User: What chemical problem does a binder face on PtsN, the PTS IIA-like nitrogen regulatory protein from Chromatiales? I have its sequence and that of a 67-residue minibinder.

Target: MEISDIIETKRIACNADVTSKKRVLELMSELMGHDQNDAPTSAIFDSLFERERLGSTGLGNGIAIPHGRIKQSKRPIGAFALIHDGVDFDAPDNQPVDLVFGLVVPEESTAEHLQILAQLATRLNNPVVCEQLRRCHSSSELLAVLTEAPPAQVAS

Starting binder: SRRRRQLKIRVYELATEAANAVLKNPPSPERTRAINFIYGIWVRPTKSEEELEEQIKRLEELIEEFQ

In silico complex, binder last:
Amino acid sequence: MEISDIIETKRIACNADVTSKKRVLELMSELMGHDQNDAPTSAIFDSLFERERLGSTGLGNGIAIPHGRIKQSKRPIGAFALIHDGVDFDAPDNQPVDLVFGLVVPEESTAEHLQILAQLATRLNNPVVCEQLRRCHSSSELLAVLTEAPPAQVAS
Amino acid sequence: SRRRRQLKIRVYELATEAANAVLKNPPSPERTRAINFIYGIWVRPTKSEEELEEQIKRLEELIEEFQ
């Protein structure tokens, strides 16, 4: 499963104007619950919030991956936000967070979900990728950087 | 504490590296146990310095075992 399988432009907020950790988690849950097909926004928020209470999901260097498990979804759901001013996220390096990838997963698919988490962490720990994300001006640009999908020219 | 914060950063770095190594292997009981251990770090974090140090040692072992 690839990052492109779990995220799309309507779940991406470029230049988000949120000012607290709680507001970040609310934004993630709203972006993920946009379709309401898989899980209600309130269930997503509760899952993200309960995980965050156990310890910050900040990775350092301005990055957080809020995540949780939910019973209501049959598939992983991703969302992303580039935050305009950065937010205090209690990250282990005490730096504010401006790059947030939210992820909720079904409770029963451990290996698949670890694969997604590992891909996200690897990609977002790359400072070149992070600088590219911070320079984006639209959800479409953010999606392209997150997925590394160059235009394909295929003649069959 | 400052040491605890440094250990947390190291744990997540190693968990990411260990996951990448483990997931490249074909299915086995050993792979399943490794996946469950690594995933547990993400979903049920610990805050004790002693437990974090034990996690670091185990993650380093998994990287060597599965690379």

Advisor: The site mixes nonpolar and polar surface, so a binder has to cover exposed hydrocarbon without stranding charged or hydrogen-bonding groups. The target presents Leu59, Leu114, Leu117 and Ala121 among Arg51, His67, Arg69, His113 and Thr122, with a loop from Asp90 to Asn94 at one edge. The binder meets this surface mainly with its first two helices, laying its Trp42 against the target's Leu59, Leu117 and Ala121. All the structures and effects here are computed, with nothing measured.

User: What happens with Arg5 to Gln and Asn20 to Gly, both in the binder's first helix?

Advisor: The pair is predicted to weaken binding. Arg5 forms a salt bridge with the target's Asp90 and hydrogen bonds to Asn94 and the Ala91 backbone, whereas Gln5 only rests against Pro92. Gly20 gives up a hydrogen bond to the target's Thr122. The binder's Val43 gains a backbone hydrogen bond to the target's Arg51, apparently too little to compensate. Either substitution could be responsible.

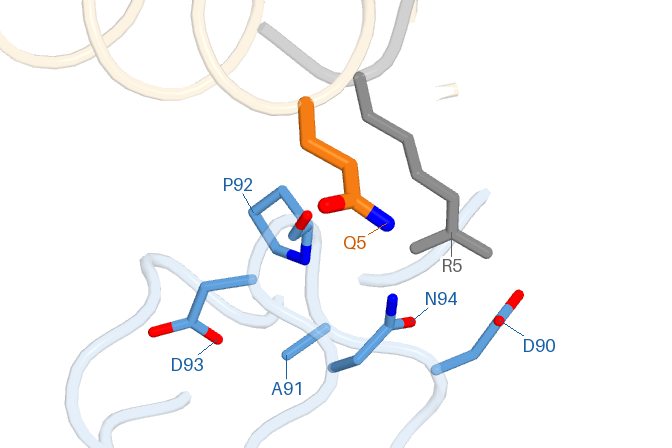
Arg5 to Gln beside target residues Asp90 to Asn94, with the old side chain gray, the new one orange and the target's residues blue. Here and below, any dashes link polar atoms that lie close in one sampled model; the text follows the consensus of the predictions, so the two can differ.

User: And Ile38 to Arg, in the second helix?

Advisor: The calculation strongly disfavors it. Ile38 lies against the target's Leu114, and the mutant cannot be placed on the target with confidence. A long, charged side chain is probably a poor partner for that nonpolar surface.

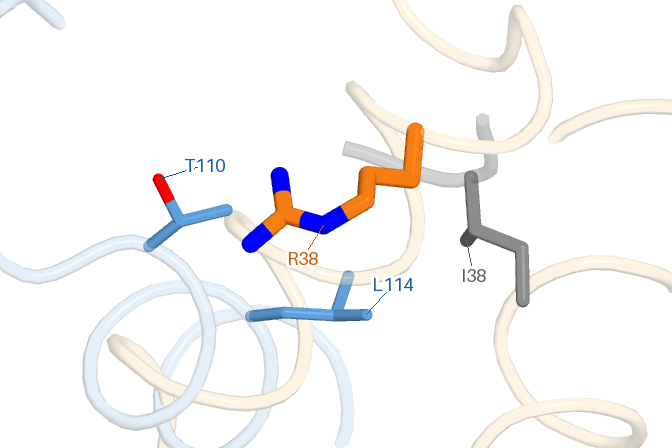
Ile38 to Arg near the target's Thr110 and Leu114, with the mutant laid onto the earlier pose.

User: What about Arg5 to His alone?

Advisor: Predicted binding is essentially unchanged, so the starting design remains the current lead. His5 gives up arginine's contacts with the target's Asp90, Ala91 and Asn94, but leans on Pro92 and hydrogen bonds to its backbone. The salt bridge therefore seems replaceable.

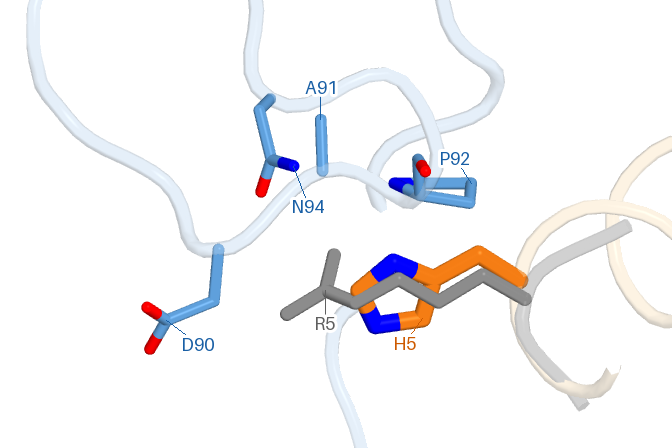
Arg5 to His with the target's Asp90, Ala91, Pro92 and Asn94.

User: How does Pro45 to Ala fare, in the loop after the second helix?

Advisor: The modelled interface deteriorates. The proline ring sits against the target's Arg51 and Leu54, while alanine reaches only Leu54. The lost contact may explain this, as may a loop that is less constrained without proline.

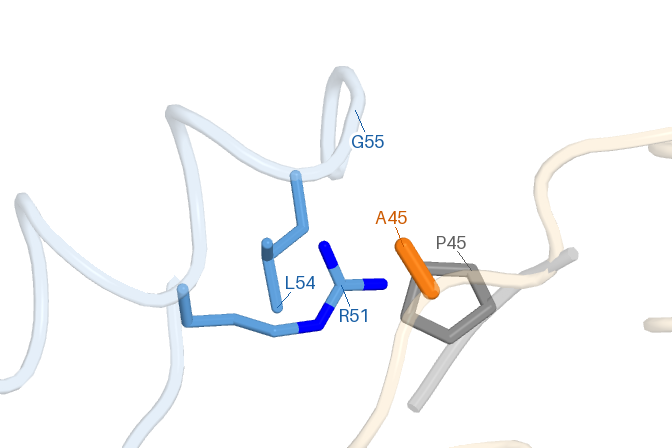
Pro45 to Ala near the target's Arg51, Leu54 and Gly55.

User: What does Val43 to Thr do, late in the second helix?

Advisor: It is predicted to strengthen binding, and this mutant becomes the current lead. Both side chains only graze the target's Arg51, Leu54 and His67, so the contacts do not explain the gain. Threonine keeps valine's branched shape while swapping a methyl for a hydroxyl, which might suit this partly polar edge.

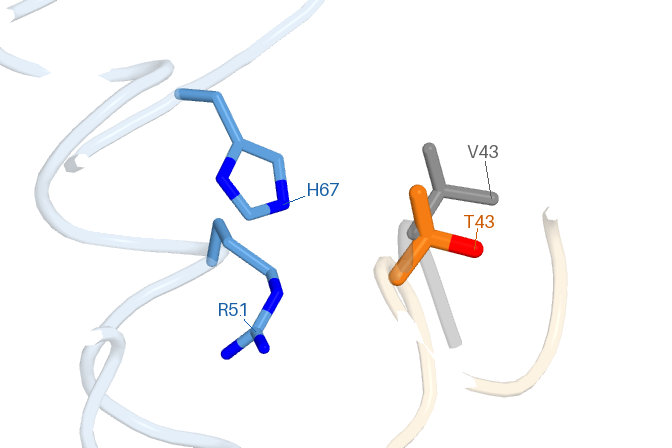
Val43 to Thr beside the target's Arg51 and His67.

User: With Thr43 in place, what about Tyr12 to Asp together with Tyr39 to Ser?

Advisor: Predicted binding is greatly reduced. In the current lead, Tyr12 on the first helix covers the target's Leu59, and Tyr39 on the second lies against Arg69, Thr110 and His113, hydrogen bonding to the histidine. The mutant has no reliable bound arrangement. Aspartate would put a charge beside a leucine, and serine may be too short to reach tyrosine's partners, but the two effects cannot be separated.

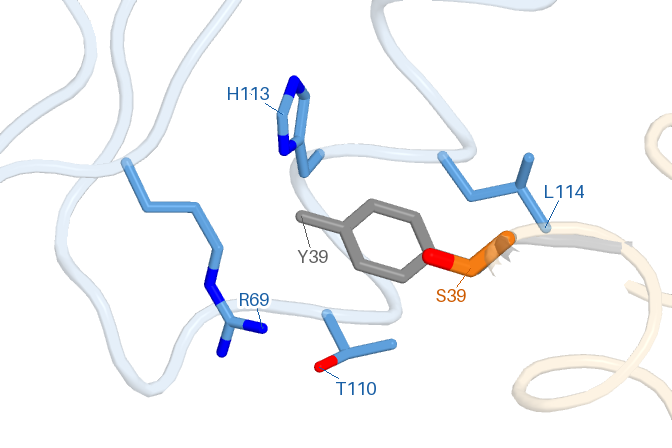
Tyr39 to Ser near the target's Arg69, Thr110, His113 and Leu114, with the mutant laid onto the earlier pose.

User: What is the effect of Asn20 to Asp?

Advisor: It is computed to be highly unfavorable. Asn20 hydrogen bonds to the target's Thr122, whereas Asp20 keeps no lasting contact. The shapes are nearly identical, but aspartate carries a charge and lacks the amide's hydrogen bond donor. Glycine also loses this bond, which suggests that the neutral amide matters.

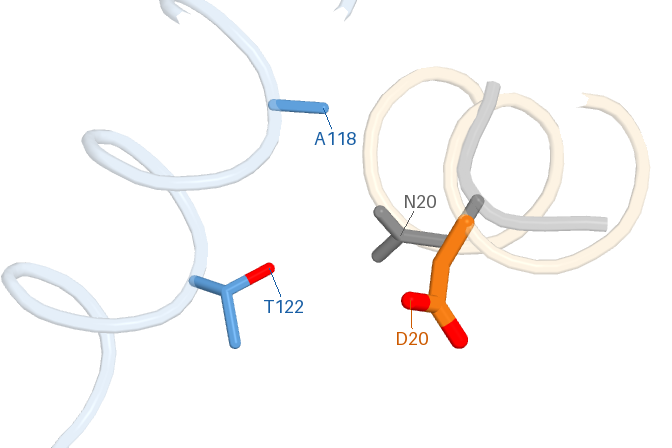
Asn20 to Asp beside the target's Ala118 and Thr122.

User: And Tyr12 to Ile?

Advisor: The calculation finds little difference, and the current lead keeps Tyr12. Isoleucine covers the target's Leu59 as tyrosine does, so that contact appears to need neither an aromatic ring nor a hydroxyl.

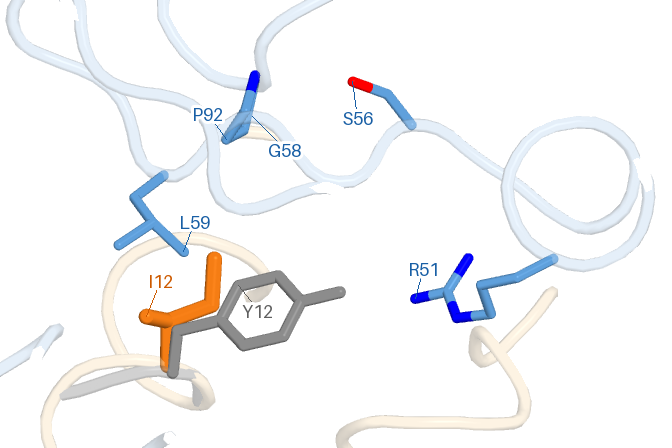
Tyr12 to Ile among the target's Arg51, Ser56, Gly58, Leu59 and Pro92.

User: What about Glu60 to Arg, in the third helix?

Advisor: Predicted binding stays about the same, and the substitution is not carried forward. Neither side chain holds a contact with the target, which is probably why reversing the charge matters so little.

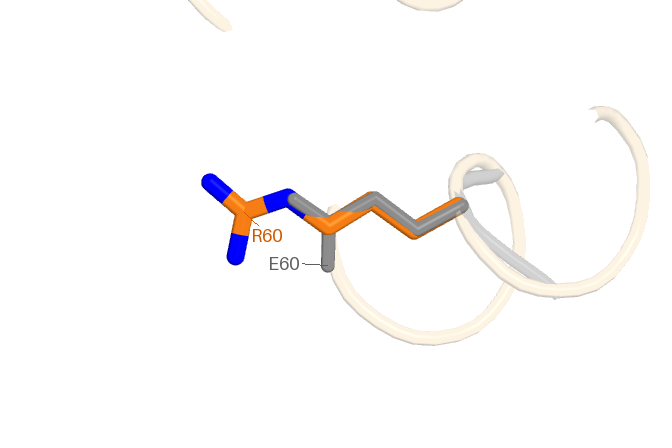
Glu60 to Arg, with no target residue close enough to be drawn.

User: How do Ile35 to Val and Tyr39 to Glu fare together, in the second helix?

Advisor: The modelled interface improves greatly, and both join Thr43 in the current lead. Where Tyr39 lies against the target's Arg69, Glu39 forms a salt bridge with it, while still hydrogen bonding to His113 and contacting Thr110 and Leu114. Val35 keeps isoleucine's contacts with the target's Ala111 and Leu114 and adds Thr110. Charge pairing is an attractive explanation, though this mutant alone cannot divide the credit.

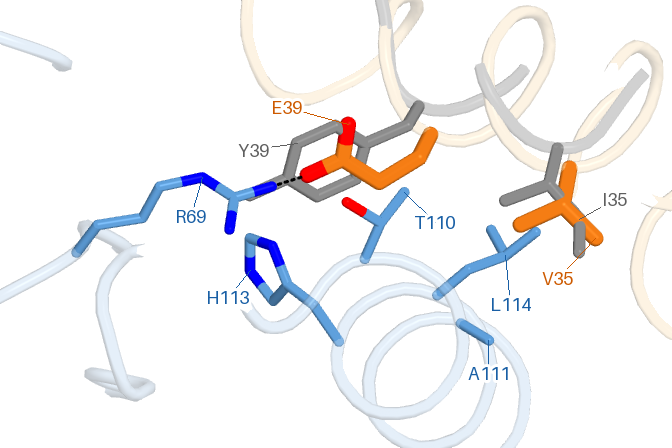
Tyr39 to Glu and Ile35 to Val with the target's Arg69, Thr110, Ala111, His113 and Leu114.

User: What does Arg5 to Trp do on that background?

Advisor: The calculation disfavors it. By now Arg5 rests on the target's Pro92 and hydrogen bonds to Asn94. Trp5 contacts Pro92 and Asp93 but drops that bond, and farther along the helix the binder's Asn20 loses its bond to the target's Thr122. Since the smaller histidine ring is tolerated in the starting design, tryptophan's bulk may be nudging the helix out of place.

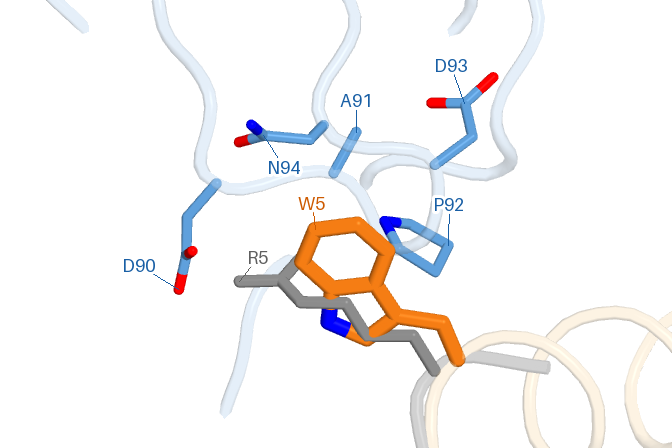
Arg5 to Trp beside the target's loop from Asp90 to Asn94.

User: And Ile9 to Leu with Leu23 to Val, both in the first helix?

Advisor: Together they are predicted to weaken binding severely. Ile9 sits against the target's Pro92 and Asp93, and Leu23 against Leu114 and Gln115, while the mutant finds no dependable placement. Both substitutions stay nonpolar, so shape is the likely issue: leucine branches at a different carbon from isoleucine, and valine has less reach than leucine. Which matters more is unresolved.

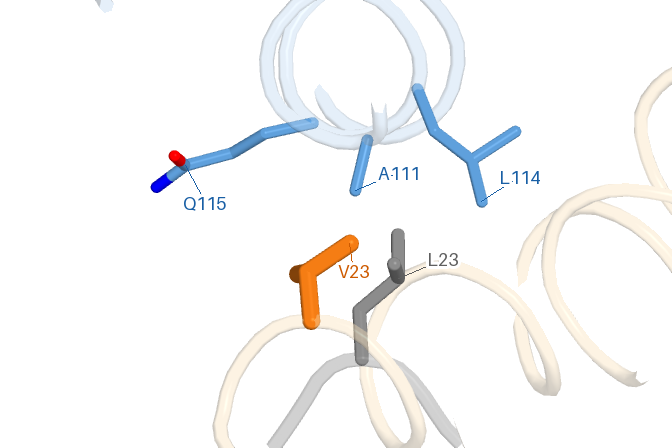
Leu23 to Val near the target's Ala111, Leu114 and Gln115.

User: What about Leu23 to Lys with Ile38 to Val?

Advisor: This pair is computed to be very unfavorable. Lys23 leaves the target's Leu114 and only brushes Ala111 and Gln115, although Val38 still contacts Leu114. The whole binder shifts, with its Arg5 and Ile9 coming off the target's Pro92 and its Tyr12 moving from Leu59 to Asn125. The binder's Trp42 and Thr43 pick up contacts with the target's Ala118 and His67, respectively. Losing leucine's nonpolar contact is a plausible cause, but the smaller Val38 may contribute.

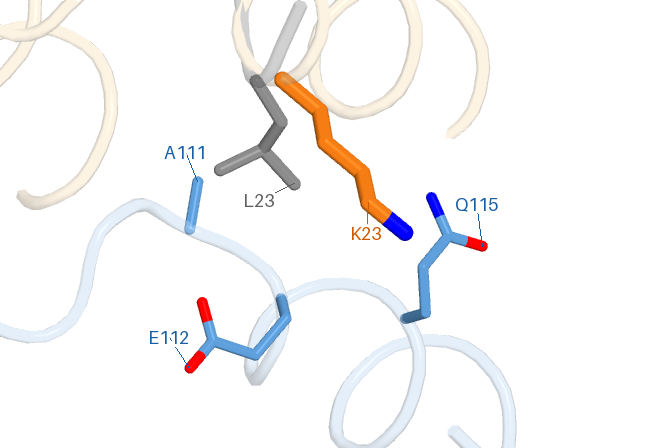
Leu23 to Lys near the target's Ala111, Glu112 and Gln115, with the old binder laid onto the new pose.

User: How does Pro45 to Thr compare with the current lead?

Advisor: Predicted binding drops sharply. Like alanine, threonine keeps the contact with the target's Leu54 and loses the one with Arg51. That shared pattern suggests proline's ring offers a fit or a rigidity that neither replacement supplies.

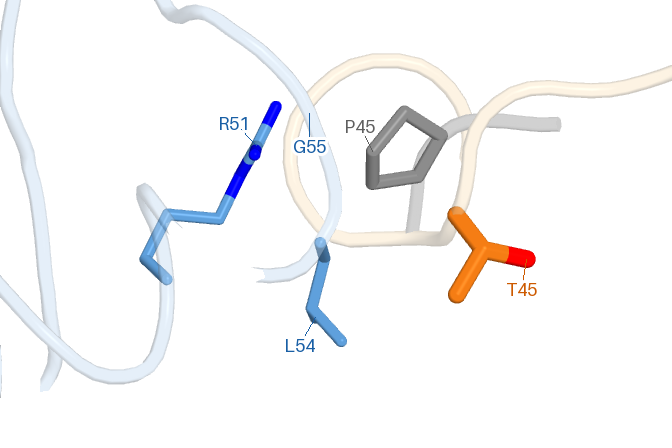
Pro45 to Thr near the target's Arg51, Leu54 and Gly55.

User: And Lys8 to Leu, in the first helix?

Advisor: The modelled interface is about as good as before, so Lys8 stays. Either side chain only skims the target's Pro92, presumably leaving leucine little surface to bury.

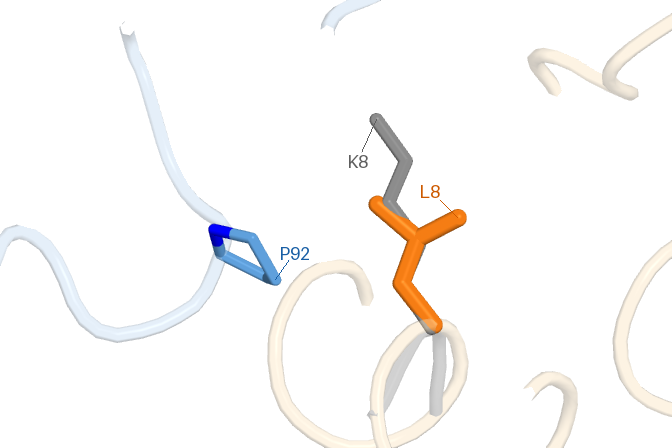
Lys8 to Leu near the target's Pro92.

User: What does Tyr12 to Ile do now that the binder has Val35 and Glu39?

Advisor: This time it is favored by the calculation, and Ile12 enters the current lead. It contacts the target's Leu59 just as tyrosine does, and the binder's Val35 actually loses its contact with the target's Leu114, so the contacts leave the gain unexplained. A substitution that is neutral on one background can be worth revisiting on another.

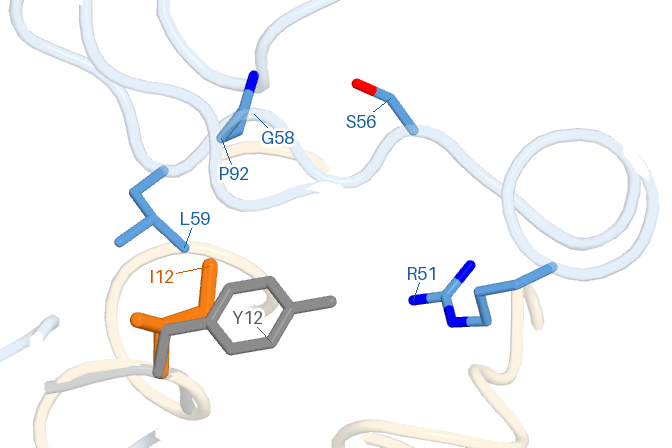
Tyr12 to Ile among the target's Arg51, Ser56, Gly58, Leu59 and Pro92.

User: What about Glu39 to Tyr, restoring the starting residue?

Advisor: The modelled interface deteriorates greatly. Tyr39 hydrogen bonds to the target's Arg69 and His113 and lies against Thr110 and Leu114, but it cannot form glutamate's salt bridge to Arg69. Because Val35 stays in place, this mutant isolates position 39 and suggests that the negative charge is worth more than the ring's packing.

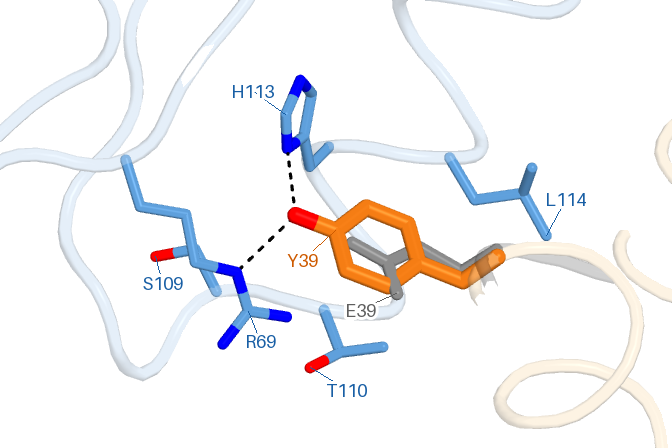
Glu39 to Tyr with the target's Arg69, Ser109, Thr110, His113 and Leu114.

User: Which design is best overall, and what does this target want from a binder?

Advisor: The best design combines Tyr12 to Ile, Ile35 to Val, Tyr39 to Glu and Val43 to Thr. Its interface is modelled with confidence, and its predicted binding is far better than the starting binder's.

Final binder: SRRRRQLKIRVIELATEAANAVLKNPPSPERTRAVNFIEGIWTRPTKSEEELEEQIKRLEELIEEFQ

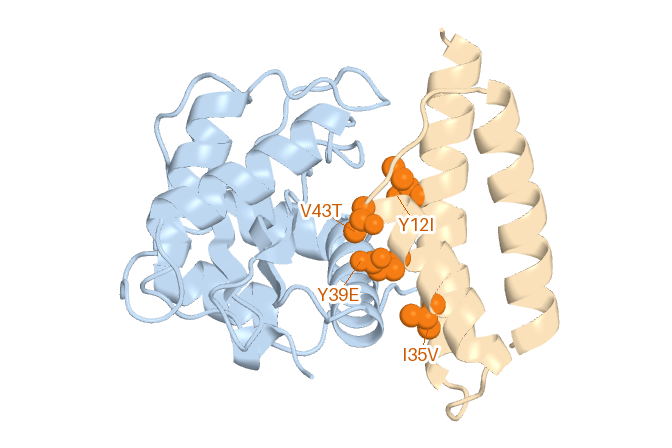
The whole final complex, with the target pale blue, the binder pale orange and the side chains that differ from the start as orange spheres.

The predictions favor a nonpolar center with well-matched polar partners around it. The binder's Ala19, Leu23 and Ile38 gather around the target's Leu114, its Ile12 covers Leu59, its Ile9 meets Pro92, and its Val35 lies on Thr110 and Ala111. The binder's Trp42 spans the target's Leu59, His67, Leu117 and Ala121, and its Thr16 meets Ala121 and Thr122, though positions 16, 19 and 42 are untested.

Among the binder's other positions, the calculation prefers glutamate at 39 for the target's Arg69 and His113, a neutral amide at 20 for Thr122, and proline at 45 against Arg51 and Leu54. Threonine is favored over valine at 43. Position 5 accepts arginine or histidine, and positions 8 and 60 tolerate the changes tried.

The predictions argue against a charge at 38, aspartate at 20, tryptophan at 5 and replacing Pro45. Charges at 12 or 23 and reshaped side chains at 9 or 23 also look risky, although that evidence comes only from paired substitutions.